A binder for the bacterial flagellar basal-body rod protein FlgC has to cover a largely helical surface on which leucine, methionine and alanine lie among charged and polar side chains. Burying the nonpolar groups is favorable, but any polar group that loses its water in the process needs a new partner. The variants below explore this problem in a minibinder of 63 residues. All structures and outcomes come from computational prediction, and none has been tested in the laboratory.

Target sequence: MDLSLSISTSGMIAQRRRLEVASQNLAHQFTLLDAEGNYAPYERREIVFEPNEQGGVRAAEVRVSETPLRMKFDPTHAFANADGYVEVPNVDPVVENLEAMVALRSYQANAQAAEIGKSMIQTAIELIA

Starting binder sequence: SNGELTITFPFDHKEPAEQFFYNIKKFLEVEYYIKDGAKILDIPYLSVFYYIKDGKYVIEIQL

Structure prediction before any mutation:
């Protein structure tokens, strides 16, 4: 009971973190300024999962992606370089939306499987009674 | 979250927030309803809210 619940819970927590990271990237895909108004384009976050020593999955580690910022040709932009290019966040909204949808599907499937498992146990109890 | 598993994402721009909400809607094949100015997707095991608050375009996911 406790081990089964622990595995199910850690799996659902992992998918929630995956969803959080993808959504954060999407929310900042056009962010060029830091909180102080300085030019510092948002850098994509990525998630890393590690095995837990006690079984299950260790809490996800979020790190800044090493993928270079994207270059957008926009010579009239306030932050354009001498060649007319602006460094913009290395976020691909197609990729991030896909990541979010996979996380949602996986979470929903885990939750549904947990409900089906509970229903099957209840049915078995009723058959024995 | 406070007794709920809530994820909140305030977007600075309308278009990516709306695209995210409608991509979720299309992916889950559900209809939204409107309550208190928010668009809401309710399905088993999750709810998704889209609303404007404090100048932000907010996506809220309750798991």
């Amino acid at each position: 009971m406790d081990l089964s619940l622990s595995i199910s819970t850690s799996g659902m927590i992992a998918q929630r973190r995956r969803l959080e990271v993808a959504s954060q990237n999407l929310a900042h895909q056009f962010t060029l300024l830091d909180a102080e108004g300085n030019y510092a384009p948002y850098e994509r976050r990525e998630i890393v999962f590690e095995p837990n020593e006690q079984g299950g999955v260790r809490a996800a580690e979020v790190r800044v992606s090493e993928t270079p910022l994207r270059m957008k040709f926009d010579p009239t932009h306030a932050f354009a370089n001498a060649d007319g290019y602006v460094e913009v966040p290395n976020v691909d909204p197609v990729v991030e939306n896909l990541e979010a949808m996979v996380a949602l599907r996986s979470y929903q499937a885990n939750a549904q499987a947990a409900e089906i498992g509970k229903s099957m146990i209840q049915t078995a109890i009723e058959l024995i009674a | 979250s406070n007794g709920e598993l809530t994820i909140t994402f305030p977007f600075d721009h309308k278009e990516p927030a709306e695209q995210f909400f409608y991509n979720i809607k299309k992916f889950l094949e559900v209809e939204y309803y409107i309550k208190d100015g928010a668009k809401i997707l309710d399905i088993p095991y999750l709810s998704v809210f889209y609303y404007i608050k404090d100048g932000k375009y907010v996506i809220e996911i309750q798991l």

Each design makes one substitution in the template, meaning the best binder so far, and is compared with it. Substitutions always refer to the binder.

N23M replaces an asparagine in the binder's first helix that hydrogen-bonds to target Asn97. The design scores below the template. It cannot be placed reliably on the target, so its contacts are unknown, although the longer side chain may be hard to accommodate here.

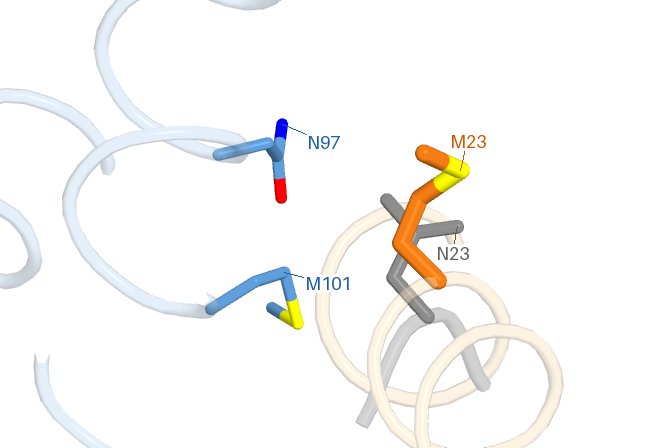
N23M is shown beside target Asn97 and Met101, with the old side chain in gray, the new one in orange and target residues in blue. Only one of the repeated predictions is pictured each time, with dashes for its possible hydrogen bonds; the text counts only contacts that most of the models share.

In the first strand, F9Y adds a hydroxyl to a ring that rests against target Glu20, Ser23 and Gln24. The design scores about level with the template and is not kept. Tyrosine retains these contacts and hydrogen-bonds to the Glu20 backbone, which may only repay the cost of taking the hydroxyl out of water.

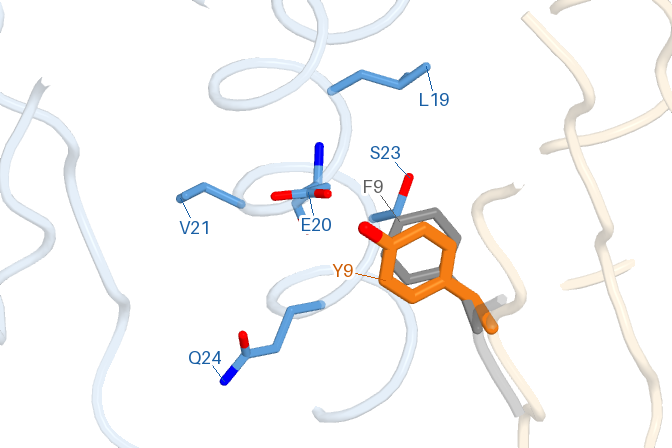
F9Y is shown with target Leu19, Glu20, Val21, Ser23 and Gln24.

N23Y puts an aromatic ring in place of the amide that bonds to target Asn97. This design is expected to be a weaker binder. As with methionine, no dependable binding arrangement emerges, which suggests limited room at this position.

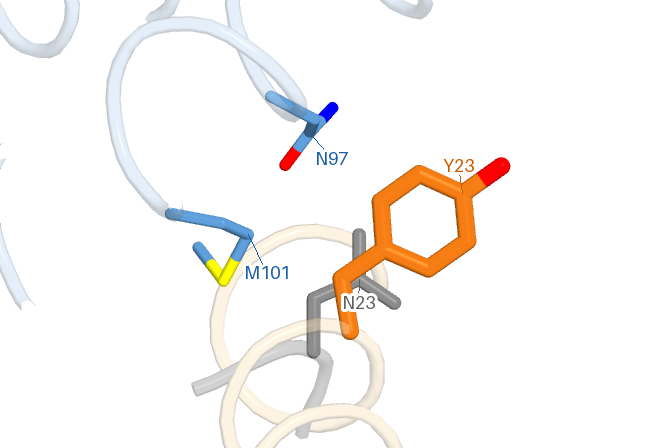
N23Y is shown beside target Asn97 and Met101.

L28F changes a leucine in the first helix that only grazes target Gln108. The design scores far above the template and replaces it. Phenylalanine lies against target Leu104 and Arg105, while binder Tyr45 gains a hydrogen bond to target Glu115. Reaching Leu104 plausibly seats the binder better along this target helix.

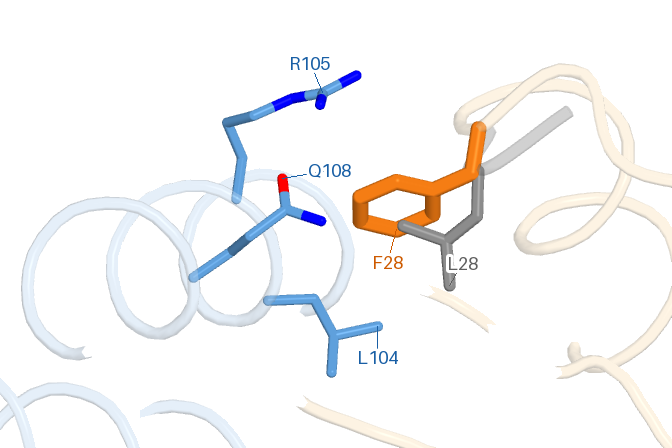
L28F is shown with target Leu104, Arg105 and Gln108.

Y45T alters that loop tyrosine, which touches target Ala111, Gln112 and Glu115 in addition to making its hydrogen bond. The result is expected to be a much weaker binder. Threonine touches only Ala111, and is probably too short either to cover the same surface or to carry its hydroxyl to Glu115.

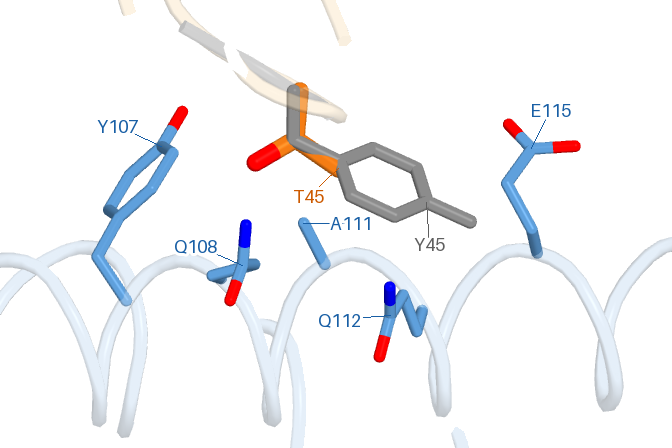
Y45T is shown with target Tyr107, Gln108, Ala111, Gln112 and Glu115.

L5M replaces a leucine in the first strand that, in this template, just brushes target Arg16. Predicted binding is essentially unchanged, and leucine stays. Methionine makes fuller contact with Arg16, but leaning on a flexible arginine apparently adds little.

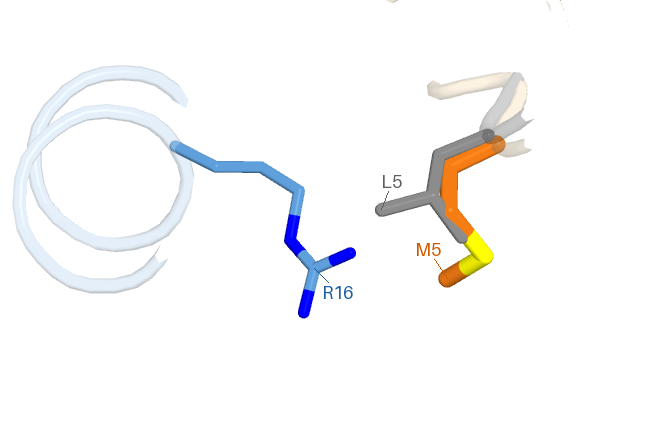
L5M is shown next to target Arg16.

In the first helix, P16H exchanges a proline that sits against target Phe30. The design scores below the template. Histidine finds no lasting partner, and although the backbone of binder Thr8 gains a hydrogen bond to target Ser23, binder Phe9 leaves target Glu20 and binder Tyr45 loses its bond to Glu115. Proline's compact, rigid ring may help to position the whole binder.

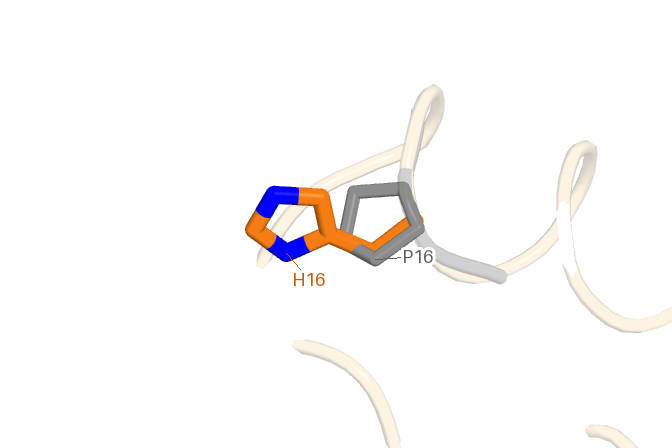
P16H is shown with the old binder laid onto the new pose, and no target residue is near enough to be drawn.

F27E introduces an acid where a phenylalanine of the first helix contacts target Met101 and Arg105. The design is expected to be a stronger binder and becomes the template. Glutamate keeps both contacts and adds a salt bridge and a backbone hydrogen bond with Arg105, while binder Asn23 comes against Met101. The likely advantage is that its methylene groups preserve packing while its carboxylate complements the arginine's charge.

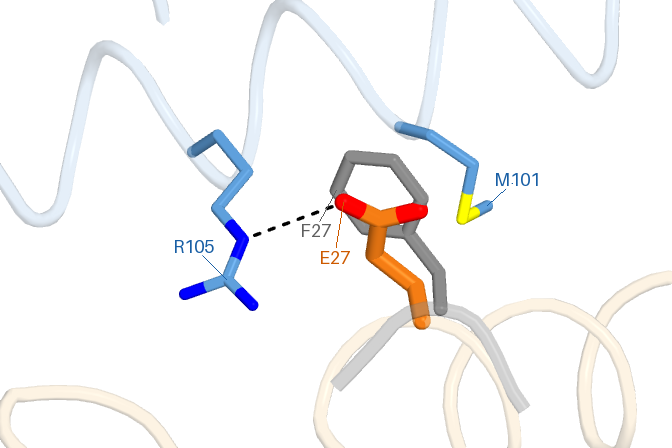
F27E is shown with target Met101 and Arg105.

One helical turn away, I24Y replaces an isoleucine resting on target Met101 and Leu104. This design scores far below the template. Tyrosine touches the same pair and binder Ile43 reaches Leu104, but binder Phe20 and Asn23 lose contact with Met101, and Glu27 loses its backbone bond with target Arg105. The larger ring probably pushes its neighbors off the surface.

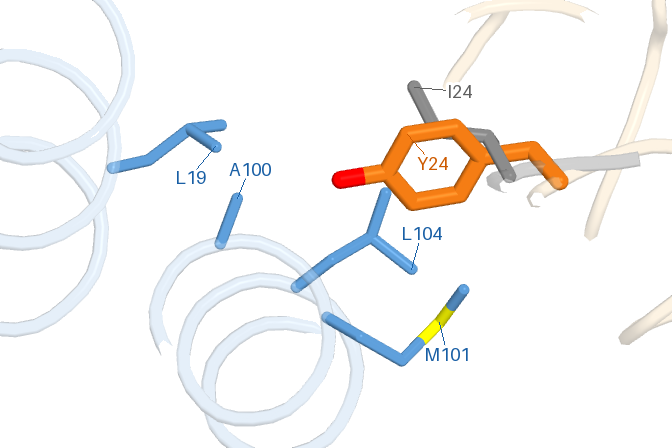
I24Y is shown among target Leu19, Ala100, Met101 and Leu104.

I61W enlarges a residue of the fifth strand that touches target Leu19. The design scores on a par with the template, so isoleucine remains. Tryptophan keeps Leu19, reaches target Leu104 and hydrogen-bonds to target Ser23. Binder Phe9, Tyr45 and Leu46 also gain contacts, while binder Asn23 loses target Met101. The contacts do not explain why these additions bring no benefit.

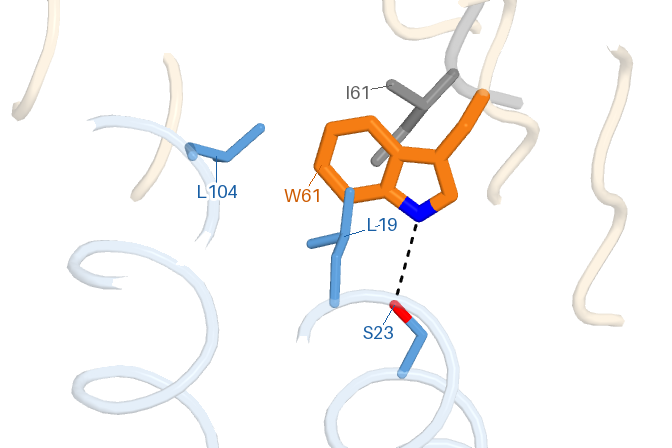
I61W is shown with target Leu19, Ser23 and Leu104.

At the end of the same strand, L63F changes a leucine lying against target Arg16 and Tyr107. It is expected to bind about as well as the template and is not carried forward. Phenylalanine holds both contacts and adds target Leu19, suggesting that either nonpolar side chain fills the space adequately.

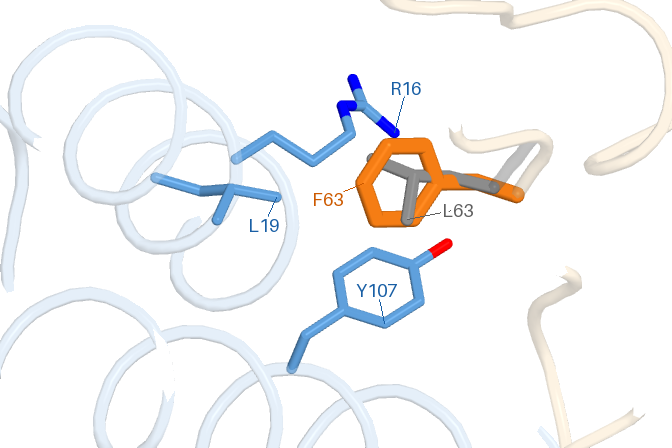
L63F is shown with target Arg16, Leu19 and Tyr107.

H13E replaces a loop histidine that leans on target Phe30. A weaker binder is expected. Glutamate makes no consistent contact, binder Pro16 also loses Phe30, and binder Phe20 leaves target Ser23, although binder Ile7 gains target Leu19. A carboxylate is presumably a poorer partner than an imidazole for the aromatic ring, loosening this end of the interface.

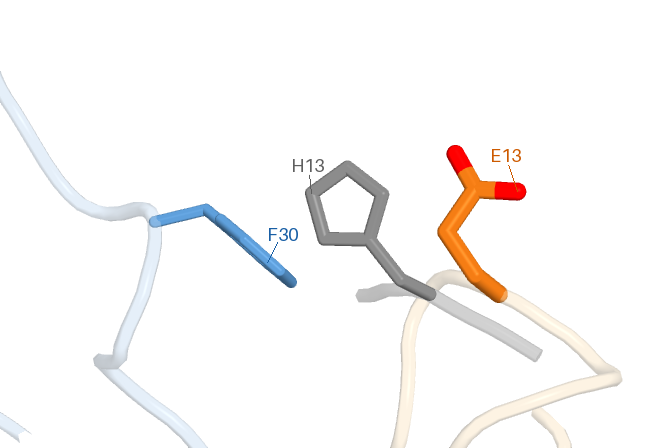
H13E is shown beside target Phe30.

P44Q substitutes a loop proline whose backbone hydrogen-bonds to target Gln108. The design scores much like the template, which is retained. Glutamine makes the same bond, consistent with an interaction that depends little on the side chain.

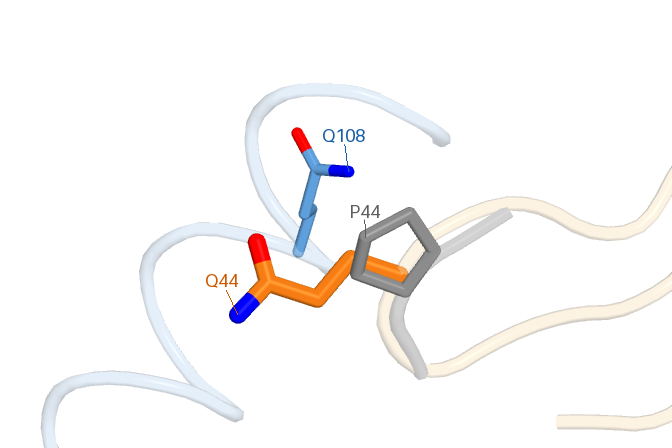
P44Q is shown next to target Gln108.

L63Y places a phenol where the terminal leucine meets target Arg16 and Tyr107. It scores below the template. Tyrosine keeps both partners and hydrogen-bonds to target Glu20; binder Leu46 gains Tyr107, but binder Ile7 loses Arg16. Since phenylalanine is tolerated, the hydroxyl is the likely cause, perhaps because it is costly to desolvate or shifts the neighboring strand.

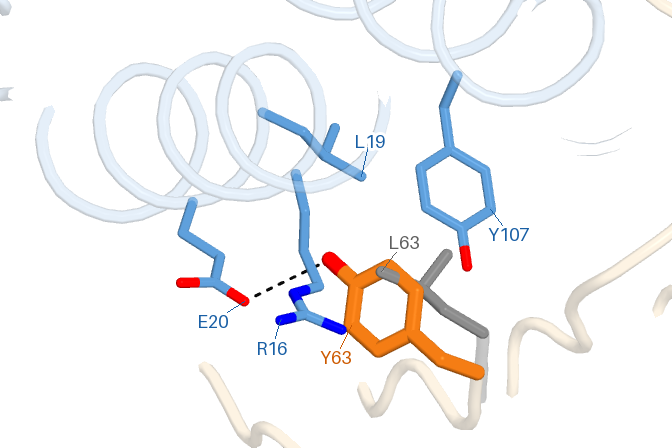
L63Y is shown with target Arg16, Leu19, Glu20 and Tyr107.

F9T puts a small, branched side chain in place of the ring that now contacts target Glu20 and Ser23. The design scores above the template and succeeds it. Threonine touches only Ser23, binder Ile7 gains target Leu19, and binder Asn23 loses target Met101. Threonine suits a β-strand, and may let this one settle closer than either phenylalanine or tyrosine allows.

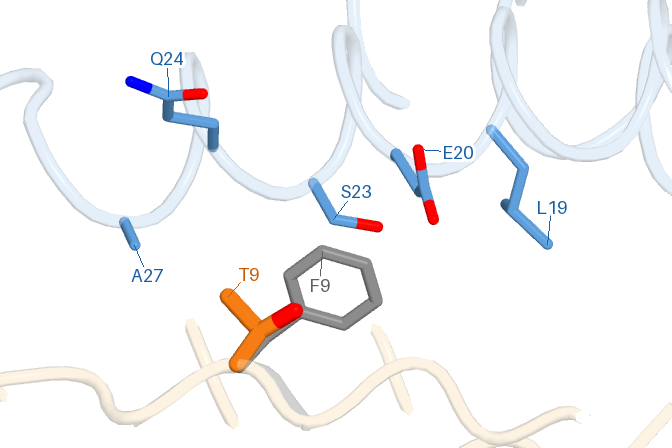
F9T is shown with target Leu19, Glu20, Ser23, Gln24 and Ala27.

Q19R adds a positive charge to the first helix, where glutamine makes glancing contact with target Pro93 and Asn97. Expected binding is about the same, and glutamine stays. Arginine merely skims Asn97, so the position seems peripheral.

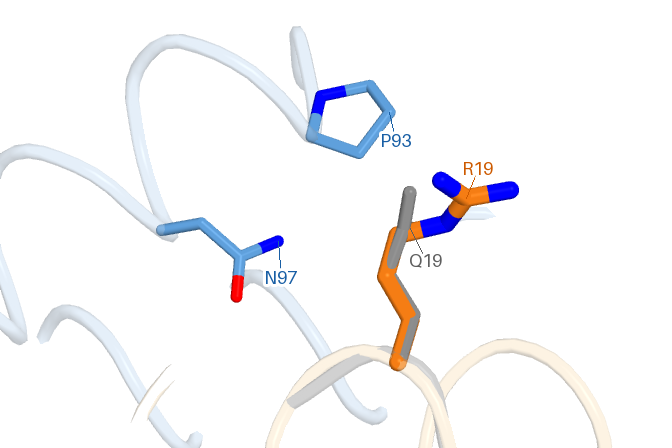
Q19R is shown near target Pro93 and Asn97.

N23S shortens the side chain that hydrogen-bonds to target Asn97. The design scores level with the template and is not adopted. Serine has only faint contact with Asn97 and target Met101. The hydrogen bond therefore appears dispensable, and bulk better explains the results for methionine and tyrosine.

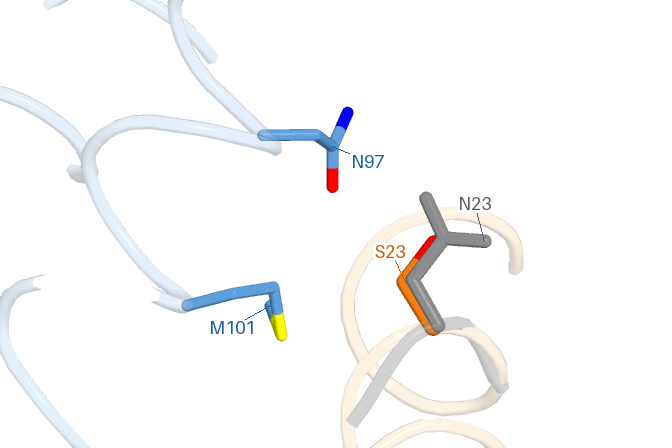
N23S is shown beside target Asn97 and Met101.

F28E exchanges the ring that lies on target Leu104 and Arg105 for an acid. The design is expected to be neither a stronger nor a weaker binder, and phenylalanine remains. Glutamate keeps Leu104 and hydrogen-bonds to target Gln108, while binder Thr9 bonds to target Ser23 and binder Leu46 reaches target Tyr107. These gains may offset the lost ring, and contact with Leu104, which the original leucine lacks, may matter more than aromaticity.

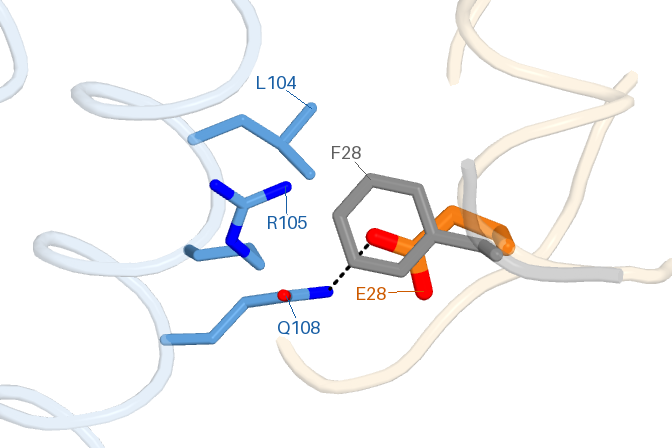
F28E is shown with target Leu104, Arg105 and Gln108.

L5I moves the branch point of a side chain that lightly touches target Arg16. The design scores about the same as the template and is not kept. Isoleucine sits more fully against Arg16, but as with methionine, that contact seems to count for little.

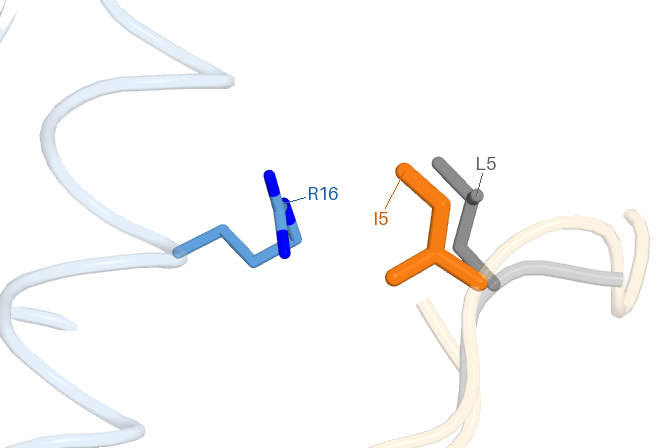
L5I is shown next to target Arg16.

The best design overall is F9T+F27E+L28F. It is expected to be a much stronger binder than the starting design, and its interface is predicted with confidence.

Final binder sequence: SNGELTITTPFDHKEPAEQFFYNIKKEFEVEYYIKDGAKILDIPYLSVFYYIKDGKYVIEIQL

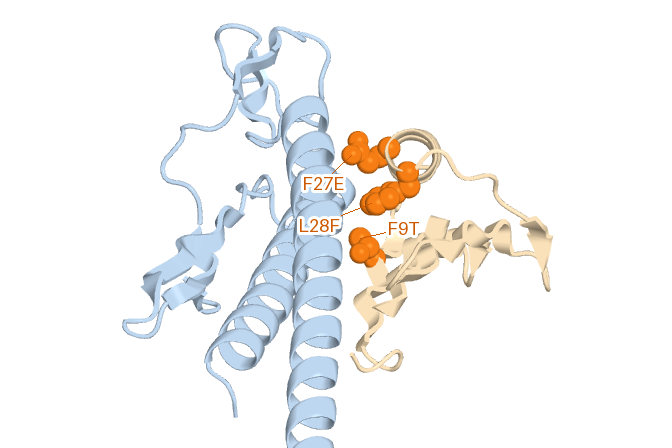
The whole final complex is shown with the target in pale blue, the binder in pale orange and the side chains of F9T+F27E+L28F as orange spheres.

The predictions favor a binder whose first helix covers target Leu26, Ala100, Met101 and Leu104, using Phe20, a compact nonpolar residue such as Ile24, and a side chain at position 28 that reaches Leu104, as phenylalanine and glutamate both do. Around this center they favor an acid at binder position 27 facing target Arg105, a tyrosine at 45 extending to target Glu115, and binder His13 and Pro16 against target Phe30. In the binder's strands, threonine is preferred to an aromatic ring at position 9, and leucine or phenylalanine suits position 63.

The changes to avoid in the binder are large side chains at 23, tyrosine at 24 or 63, a short residue such as threonine at 45, and replacements at 13 or 16 that give up target Phe30. The substitutions tried at binder positions 5, 19, 44 and 61 leave predicted binding about the same, even where they add contacts, so a side chain appears to matter less for how much it touches than for how well it fits alongside its neighbors.